# Editing a nanobody against a Paenibacillus universal stress protein

The target was a universal stress protein from Paenibacillus: MLFTNILVAFDGSEPSSKALDKAIAFCREDASVKLHVLHIMNLRTMIIGEAMITPPANYEADLMKEAEEIAEEANRRTAGLPNAQAAVVYQGPPAKTILEYAKEQGCDLIVIGNRGHSGFTEMMLGSVSHNVAQHSPIPVLIVK

The starting nanobody, numbered sequentially along its chain, was: EVQLVESGGGLVQAGGSLRLSCVASGITVSNRWIAWYRQPPGNERDWVATIGGRSLEYADSVKGRFTVSRDNAKNTLYLQMNSLEPEDTATYYCWDKRTQIWGQGTLVTVSS

The predicted pose of the binder on its target:
Amino acid sequence: MLFTNILVAFDGSEPSSKALDKAIAFCREDASVKLHVLHIMNLRTMIIGEAMITPPANYEADLMKEAEEIAEEANRRTAGLPNAQAAVVYQGPPAKTILEYAKEQGCDLIVIGNRGHSGFTEMMLGSVSHNVAQHSPIPVLIVK
Amino acid sequence: EVQLVESGGGLVQAGGSLRLSCVASGITVSNRWIAWYRQPPGNERDWVATIGGRSLEYADSVKGRFTVSRDNAKNTLYLQMNSLEPEDTATYYCWDKRTQIWGQGTLVTVSS
């Protein structure tokens, strides 16, 4: 077998869903393959307009709820796979967190989507995908 | 230490019903992703159903006949099995998706 311990970064976007589908296919072909699904909460959206603003009172709760819904989707899609662990949610810079989690879990492949936007910039990698591919010490499969 | 203990298996006539229990210790079952699997004699382990957060997922072969539920106060999951068929004969296991720990299993035999 080529890979035994796979990490998928998942954010619920169509590119990340395609990445998850590909990782699921690996797990269905070989039951000895382990799958980790990681979602990373983005807390960097609190500078808007001309000034730094105090987050709305419910900001953290809304982000947690959204992250829980994304993890819920991943868990539902892997519900019949005994080699897929429950999705985890971390906070932090996306590319760094992906690389650190892969190292901590001993992953031998990272699977990610190429971008989260529509086709108007279809030839460019997203910043997270680019950074992970550039800095990863293990193979990275970018799924379009 | 995480432990899952199944019970409630036994011999039942085709068309009958059974309710299996999975008692957890070392984890809480509320909002946890836990699944039922079964292993027919001489065959591989097959997925039956999964309960998680707000989700209930069933294998096509058991939809409409089996229901998963949980009782958070007793830290227990249940598998209600109705309209049992001889093909449902198997050892039934519960499994925790986070820790990937299996229970020891409980045998269900459905006679024709």

All structures and outcomes here were computed, not measured in an experiment.

1. T50→K + G53→F changed the binder's CDR2, where T50 lay against target A79 and hydrogen-bonded to its backbone, and G53 grazed target E72. This binder was predicted to stick far worse than the starting design, which remained the incumbent. No reliable pose emerged, perhaps because the larger side chains lacked room.

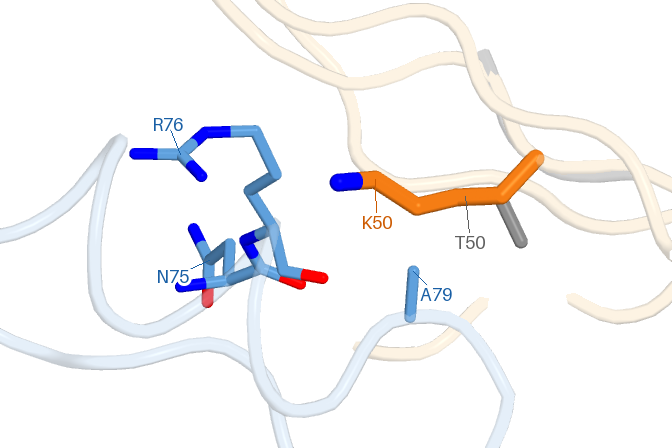
T50→K overlaid on the incumbent's pose, with the old side chain gray, the new one orange, and target N75, R76 and A79 blue. Each close-up shows one of several predicted models, with close polar atoms joined by dashes; a bond that most other predictions lack is treated as absent in the text.

2. T50→P + E57→D replaced the same threonine and a CDR2 glutamate resting on target R76 and A79. The variant performed far worse than the incumbent in the prediction. It could not be placed with confidence. Proline removes the hydroxyl and may distort the backbone, while aspartate has less reach.

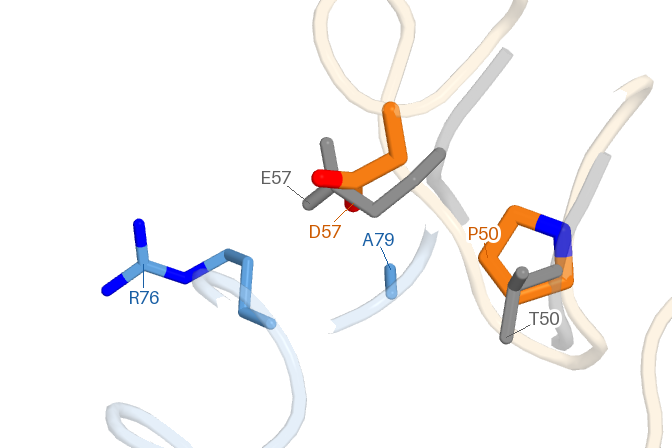
T50→P + E57→D overlaid on the incumbent's pose, beside target R76 and A79.

3. E57→L + R98→N altered that glutamate and a CDR3 arginine that brushed target Q85 and A86. Binding was expected to rise, and this became the incumbent. L57 lay against target R76, as binder S55 now did, and N98 made a backbone hydrogen bond to target Q85, although framework W47 lost its bond to target A79. Leucine may suit the nonpolar stem of R76, but either edit could explain the gain.

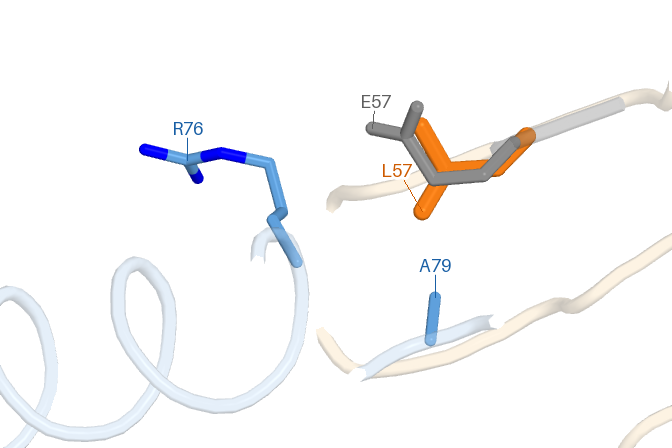
E57→L beside target R76 and A79.

4. R54→K + W95→E changed a CDR2 arginine whose backbone bonded to target E72 and a CDR3 tryptophan lying on target P82. The pair was predicted to underperform the incumbent. K54 kept the bond, but E95 hardly reached P82. Binder K97 lost its contacts with target N75 and T78 while gaining a bond to L81. Stripping nonpolar cover from the proline seemed the likelier cost.

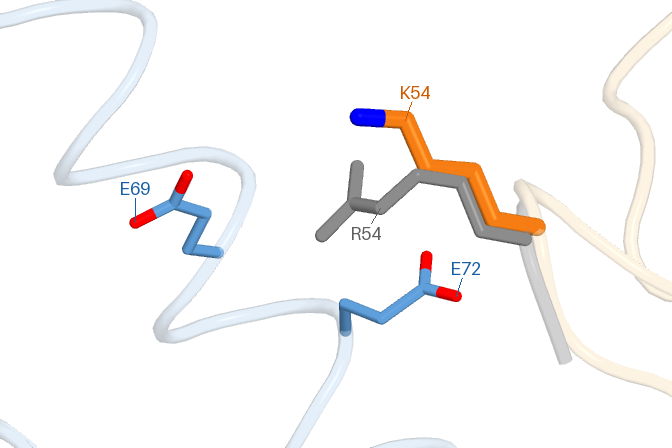
R54→K beside target E69 and E72.

5. W95→D + N98→R replaced the tryptophan on target P82 and the asparagine bonded to target Q85. The resulting binder was predicted to stick far less well than the incumbent. No dependable pose was found, though a short, charged aspartate would plausibly be a poor partner for the proline ring.

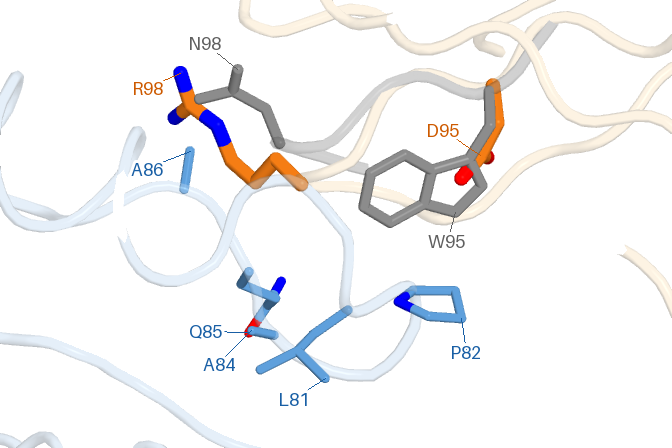
W95→D + N98→R overlaid on the incumbent's pose, near target P82, Q85 and A86.

6. W33→F + N98→R paired the same reversion with an edit to the CDR1 tryptophan spanning target helix residues E72, N75 and R76. In the model, this variant fared far worse than the incumbent. Its placement was uncertain, leaving no contacts to explain the drop or apportion it between the edits.

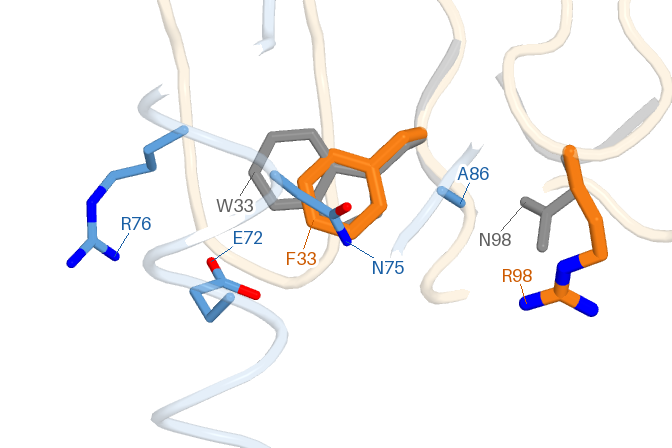
W33→F + N98→R overlaid on the incumbent's pose, near target E72, N75, R76 and A86.

7. W95→F + Q100→L changed two CDR3 residues: the tryptophan on target P82, and a glutamine that bonded to that proline's backbone and touched target Q85. The model expected binding to rise, and both edits were carried forward. F95 still covered P82, and L100 contacted target K34 and Q85. Framework Y37 and W47 gained bonds to the target backbone at G80 and A79, respectively, while binder K97 shed several contacts. The compact nonpolar pair may have let this target loop settle better against the framework.

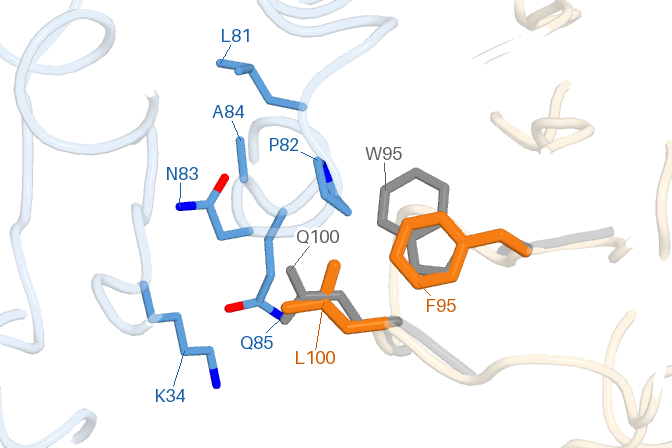
W95→F + Q100→L beside target K34, P82 and Q85.

8. W33→F + F95→M edited the rings lying on the target helix and on target P82. Set against the incumbent, the pair was predicted to fall short. M95 kept the proline contact, while F33 touched target E72 and N75 but no longer R76. The smaller ring may have covered too little helix, though methionine could also have contributed.

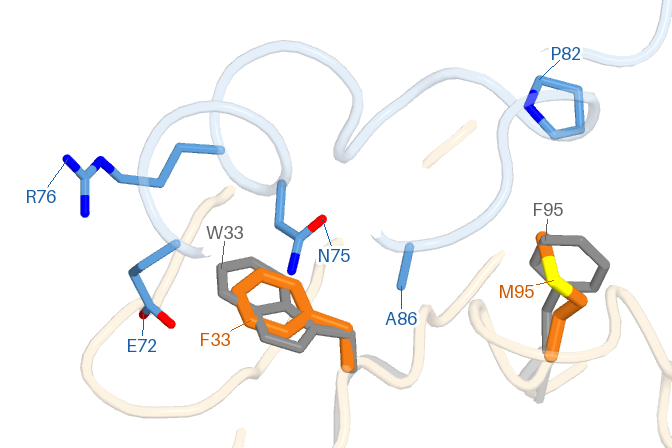
W33→F + F95→M beside target E72, N75, R76 and P82.

9. G52→Y + G53→K gave side chains to two CDR2 glycines that skimmed target E72. This binder was expected to stick far worse than the incumbent. It had no trustworthy pose. Together with the first variant, this suggested that the loop needs glycine's small size or backbone freedom.

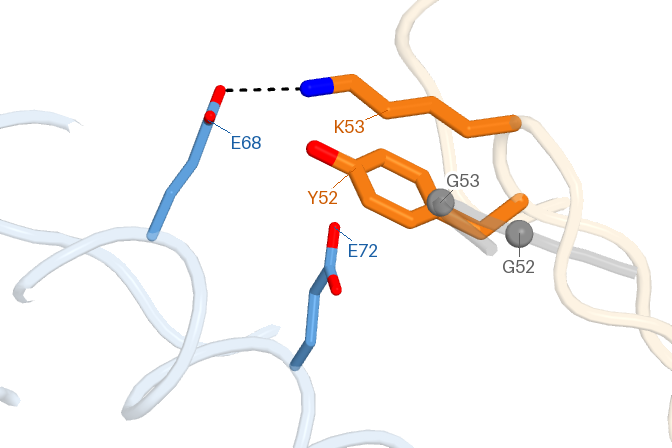
G52→Y + G53→K beside target E68 and E72.

10. N98→R + L100→Q restored two starting residues where the incumbent met target Q85 and K34. Predicted performance was far below the incumbent's. R98 kept the backbone bond to Q85 and Q100 regained its original contacts, but the pose shifted. Those contacts alone did not explain so large a loss.

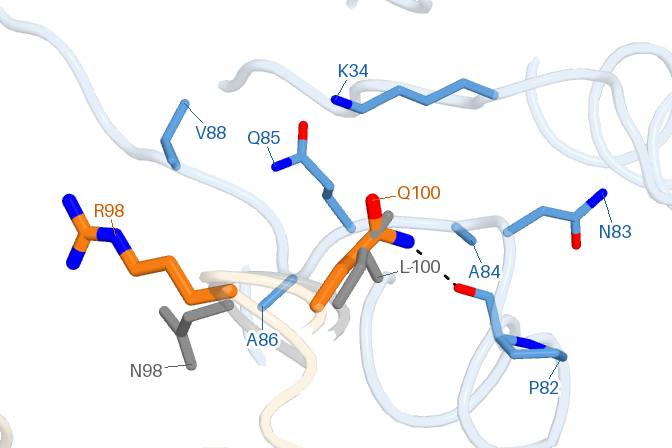
N98→R + L100→Q beside target K34, P82, Q85 and A86.

11. R54→Q + F95→N replaced the arginine bonded to target E72 and the ring on target P82. Binding was expected to fall relative to the incumbent. Q54 preserved the backbone bond, but N95 made no lasting contact, and binder K97 lost interactions with target T78 and A79. Uncovering the proline was again the likely problem.

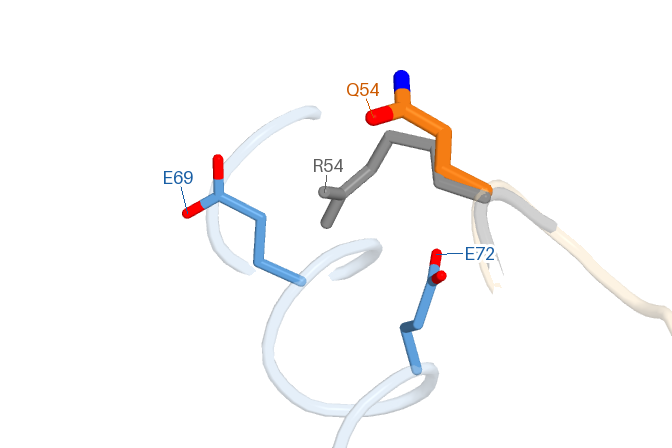
R54→Q beside target E69 and E72.

12. R54→Y + L100→K changed that arginine and the leucine against target K34 and Q85. The pair's computed standing was far below the incumbent's. No convincing pose formed. A lysine near K34 could be repelled, although the tyrosine might have been just as disruptive.

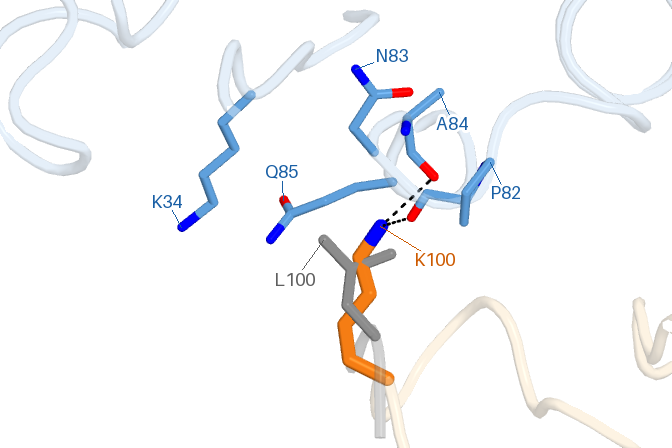
L100→K beside target K34, P82 and Q85.

13. R54→Y + L57→F put aromatic rings at CDR2 positions contacting target E72 and R76. The binder bearing them was predicted to stick far more weakly than the incumbent. F57 reached target R76 and A79, but Y54 and binder S55 lacked the earlier backbone bonds to E72, and S55 left R76. The added bulk may have levered CDR2 away from the helix.

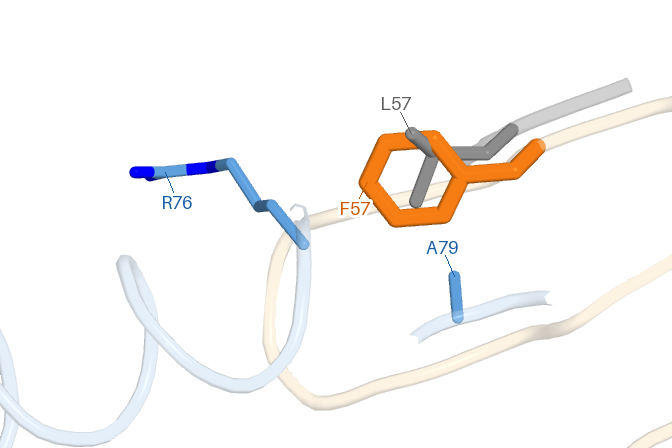
L57→F beside target R76 and A79.

14. W33→Y + S55→Y replaced the tryptophan spanning the target helix and a CDR2 serine that bonded twice to target E72 and touched R76. The modelled variant performed far worse than the incumbent. Y33 touched only target N75. Y55 spread across the helix and bonded to the N75 backbone, which apparently could not make up for losing the tryptophan's coverage and the serine's bonds.

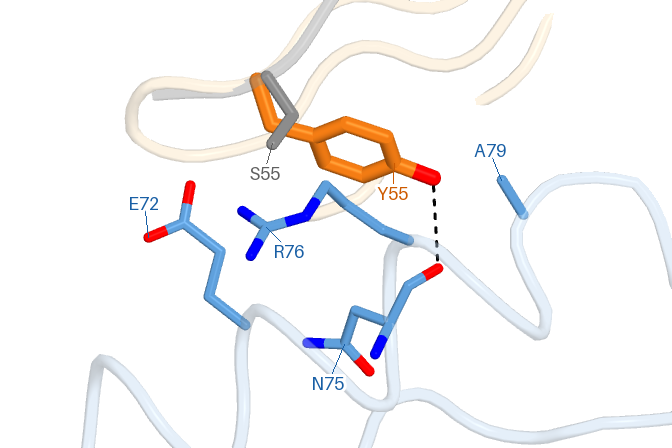
S55→Y beside target E72, N75, R76 and A79.

15. T50→S + L100→V trimmed the threonine on target A79 and the leucine on target K34 and Q85. The model expected weaker binding than the incumbent's. S50 scarcely reached A79, V100 lost K34, and binder Y37 lost its bond to target G80. New hydrogen bonds to the target helix seemingly did not offset the looser packing.

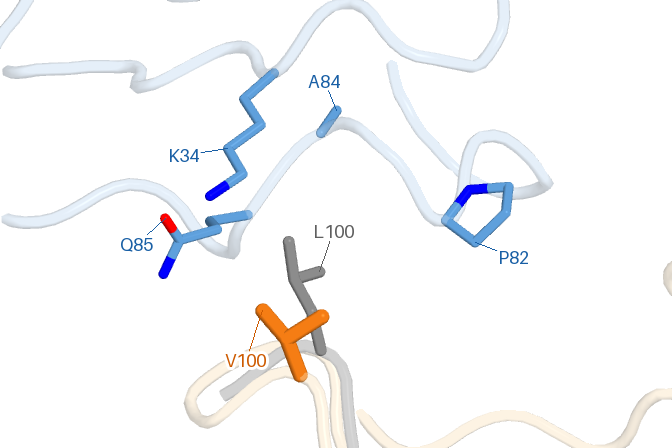
L100→V beside target K34, P82, A84 and Q85.

16. R32→H + R54→K changed a CDR1 arginine with no persistent target contact and the arginine bonded to target E72. The pair was predicted to outperform the incumbent and took its place. H32 still made no stable contact and K54 kept the backbone bond, while binder L57 and N98 gained packing against target A79 and A86, respectively. The benefit was probably indirect and could not be assigned to either edit.

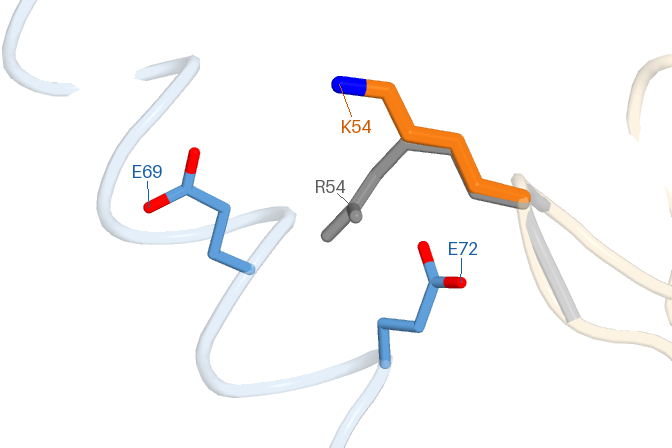
R54→K beside target E69 and E72.

17. T50→V + L100→S altered the threonine bonded to target A79 and the leucine against target K34 and Q85. This binder was predicted to stick worse than the incumbent. V50 touched A79 without the hydrogen bond, S100 only grazed its partners, and binder L57 and K97 lost contact with A79. Both the missing hydroxyl at 50 and the smaller side chain at 100 plausibly mattered.

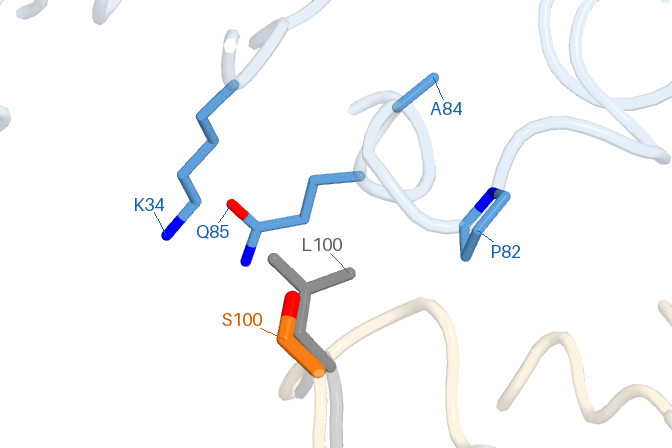
L100→S beside target K34, P82, A84 and Q85.

The best design was variant 16, carrying R32→H + R54→K + E57→L + W95→F + R98→N + Q100→L. It had a confidently modelled interface and was predicted to bind far better than the start. Its sequence was: EVQLVESGGGLVQAGGSLRLSCVASGITVSNHWIAWYRQPPGNERDWVATIGGKSLLYADSVKGRFTVSRDNAKNTLYLQMNSLEPEDTATYYCFDKNTLIWGQGTLVTVSS

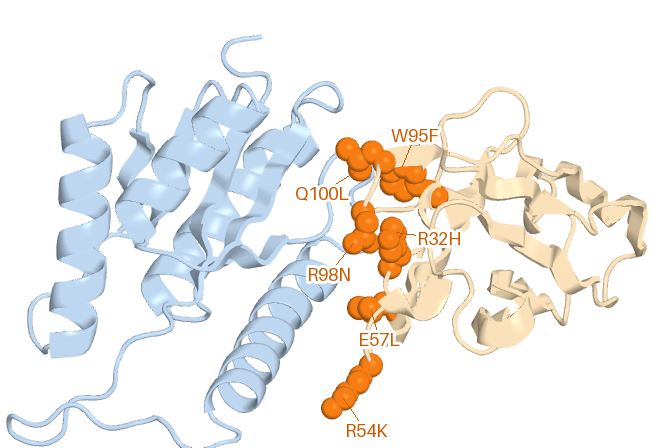
The final complex, with the target pale blue, the binder pale orange, and side chains that differ from the start as orange spheres.

Along the target helix at E72, N75 and R76, the predictions favor a binder with a broad tryptophan at 33, a small hydrogen-bonding serine at 55 and leucine at 57. Binder position 54 bonds through its backbone, with lysine in the best design. For the target loop from A79 to P82, they favor threonine at 50 and phenylalanine at 95, supported by framework Y37, W47 and W102. Near target K34, Q85 and A86, they favor asparagine at 98 and leucine at 100, alongside K97 and its bonds to the target backbone. K97 and the three framework aromatics were never edited, so their importance is inferred from contacts alone.

The predictions argue against bulk at binder positions 52 and 53, tyrosine at 54 or 55, polar or charged residues at 95, a return to arginine at 98, and shorter or polar side chains at 100. Because the edits came in pairs, these preferences are best read as patterns across variants.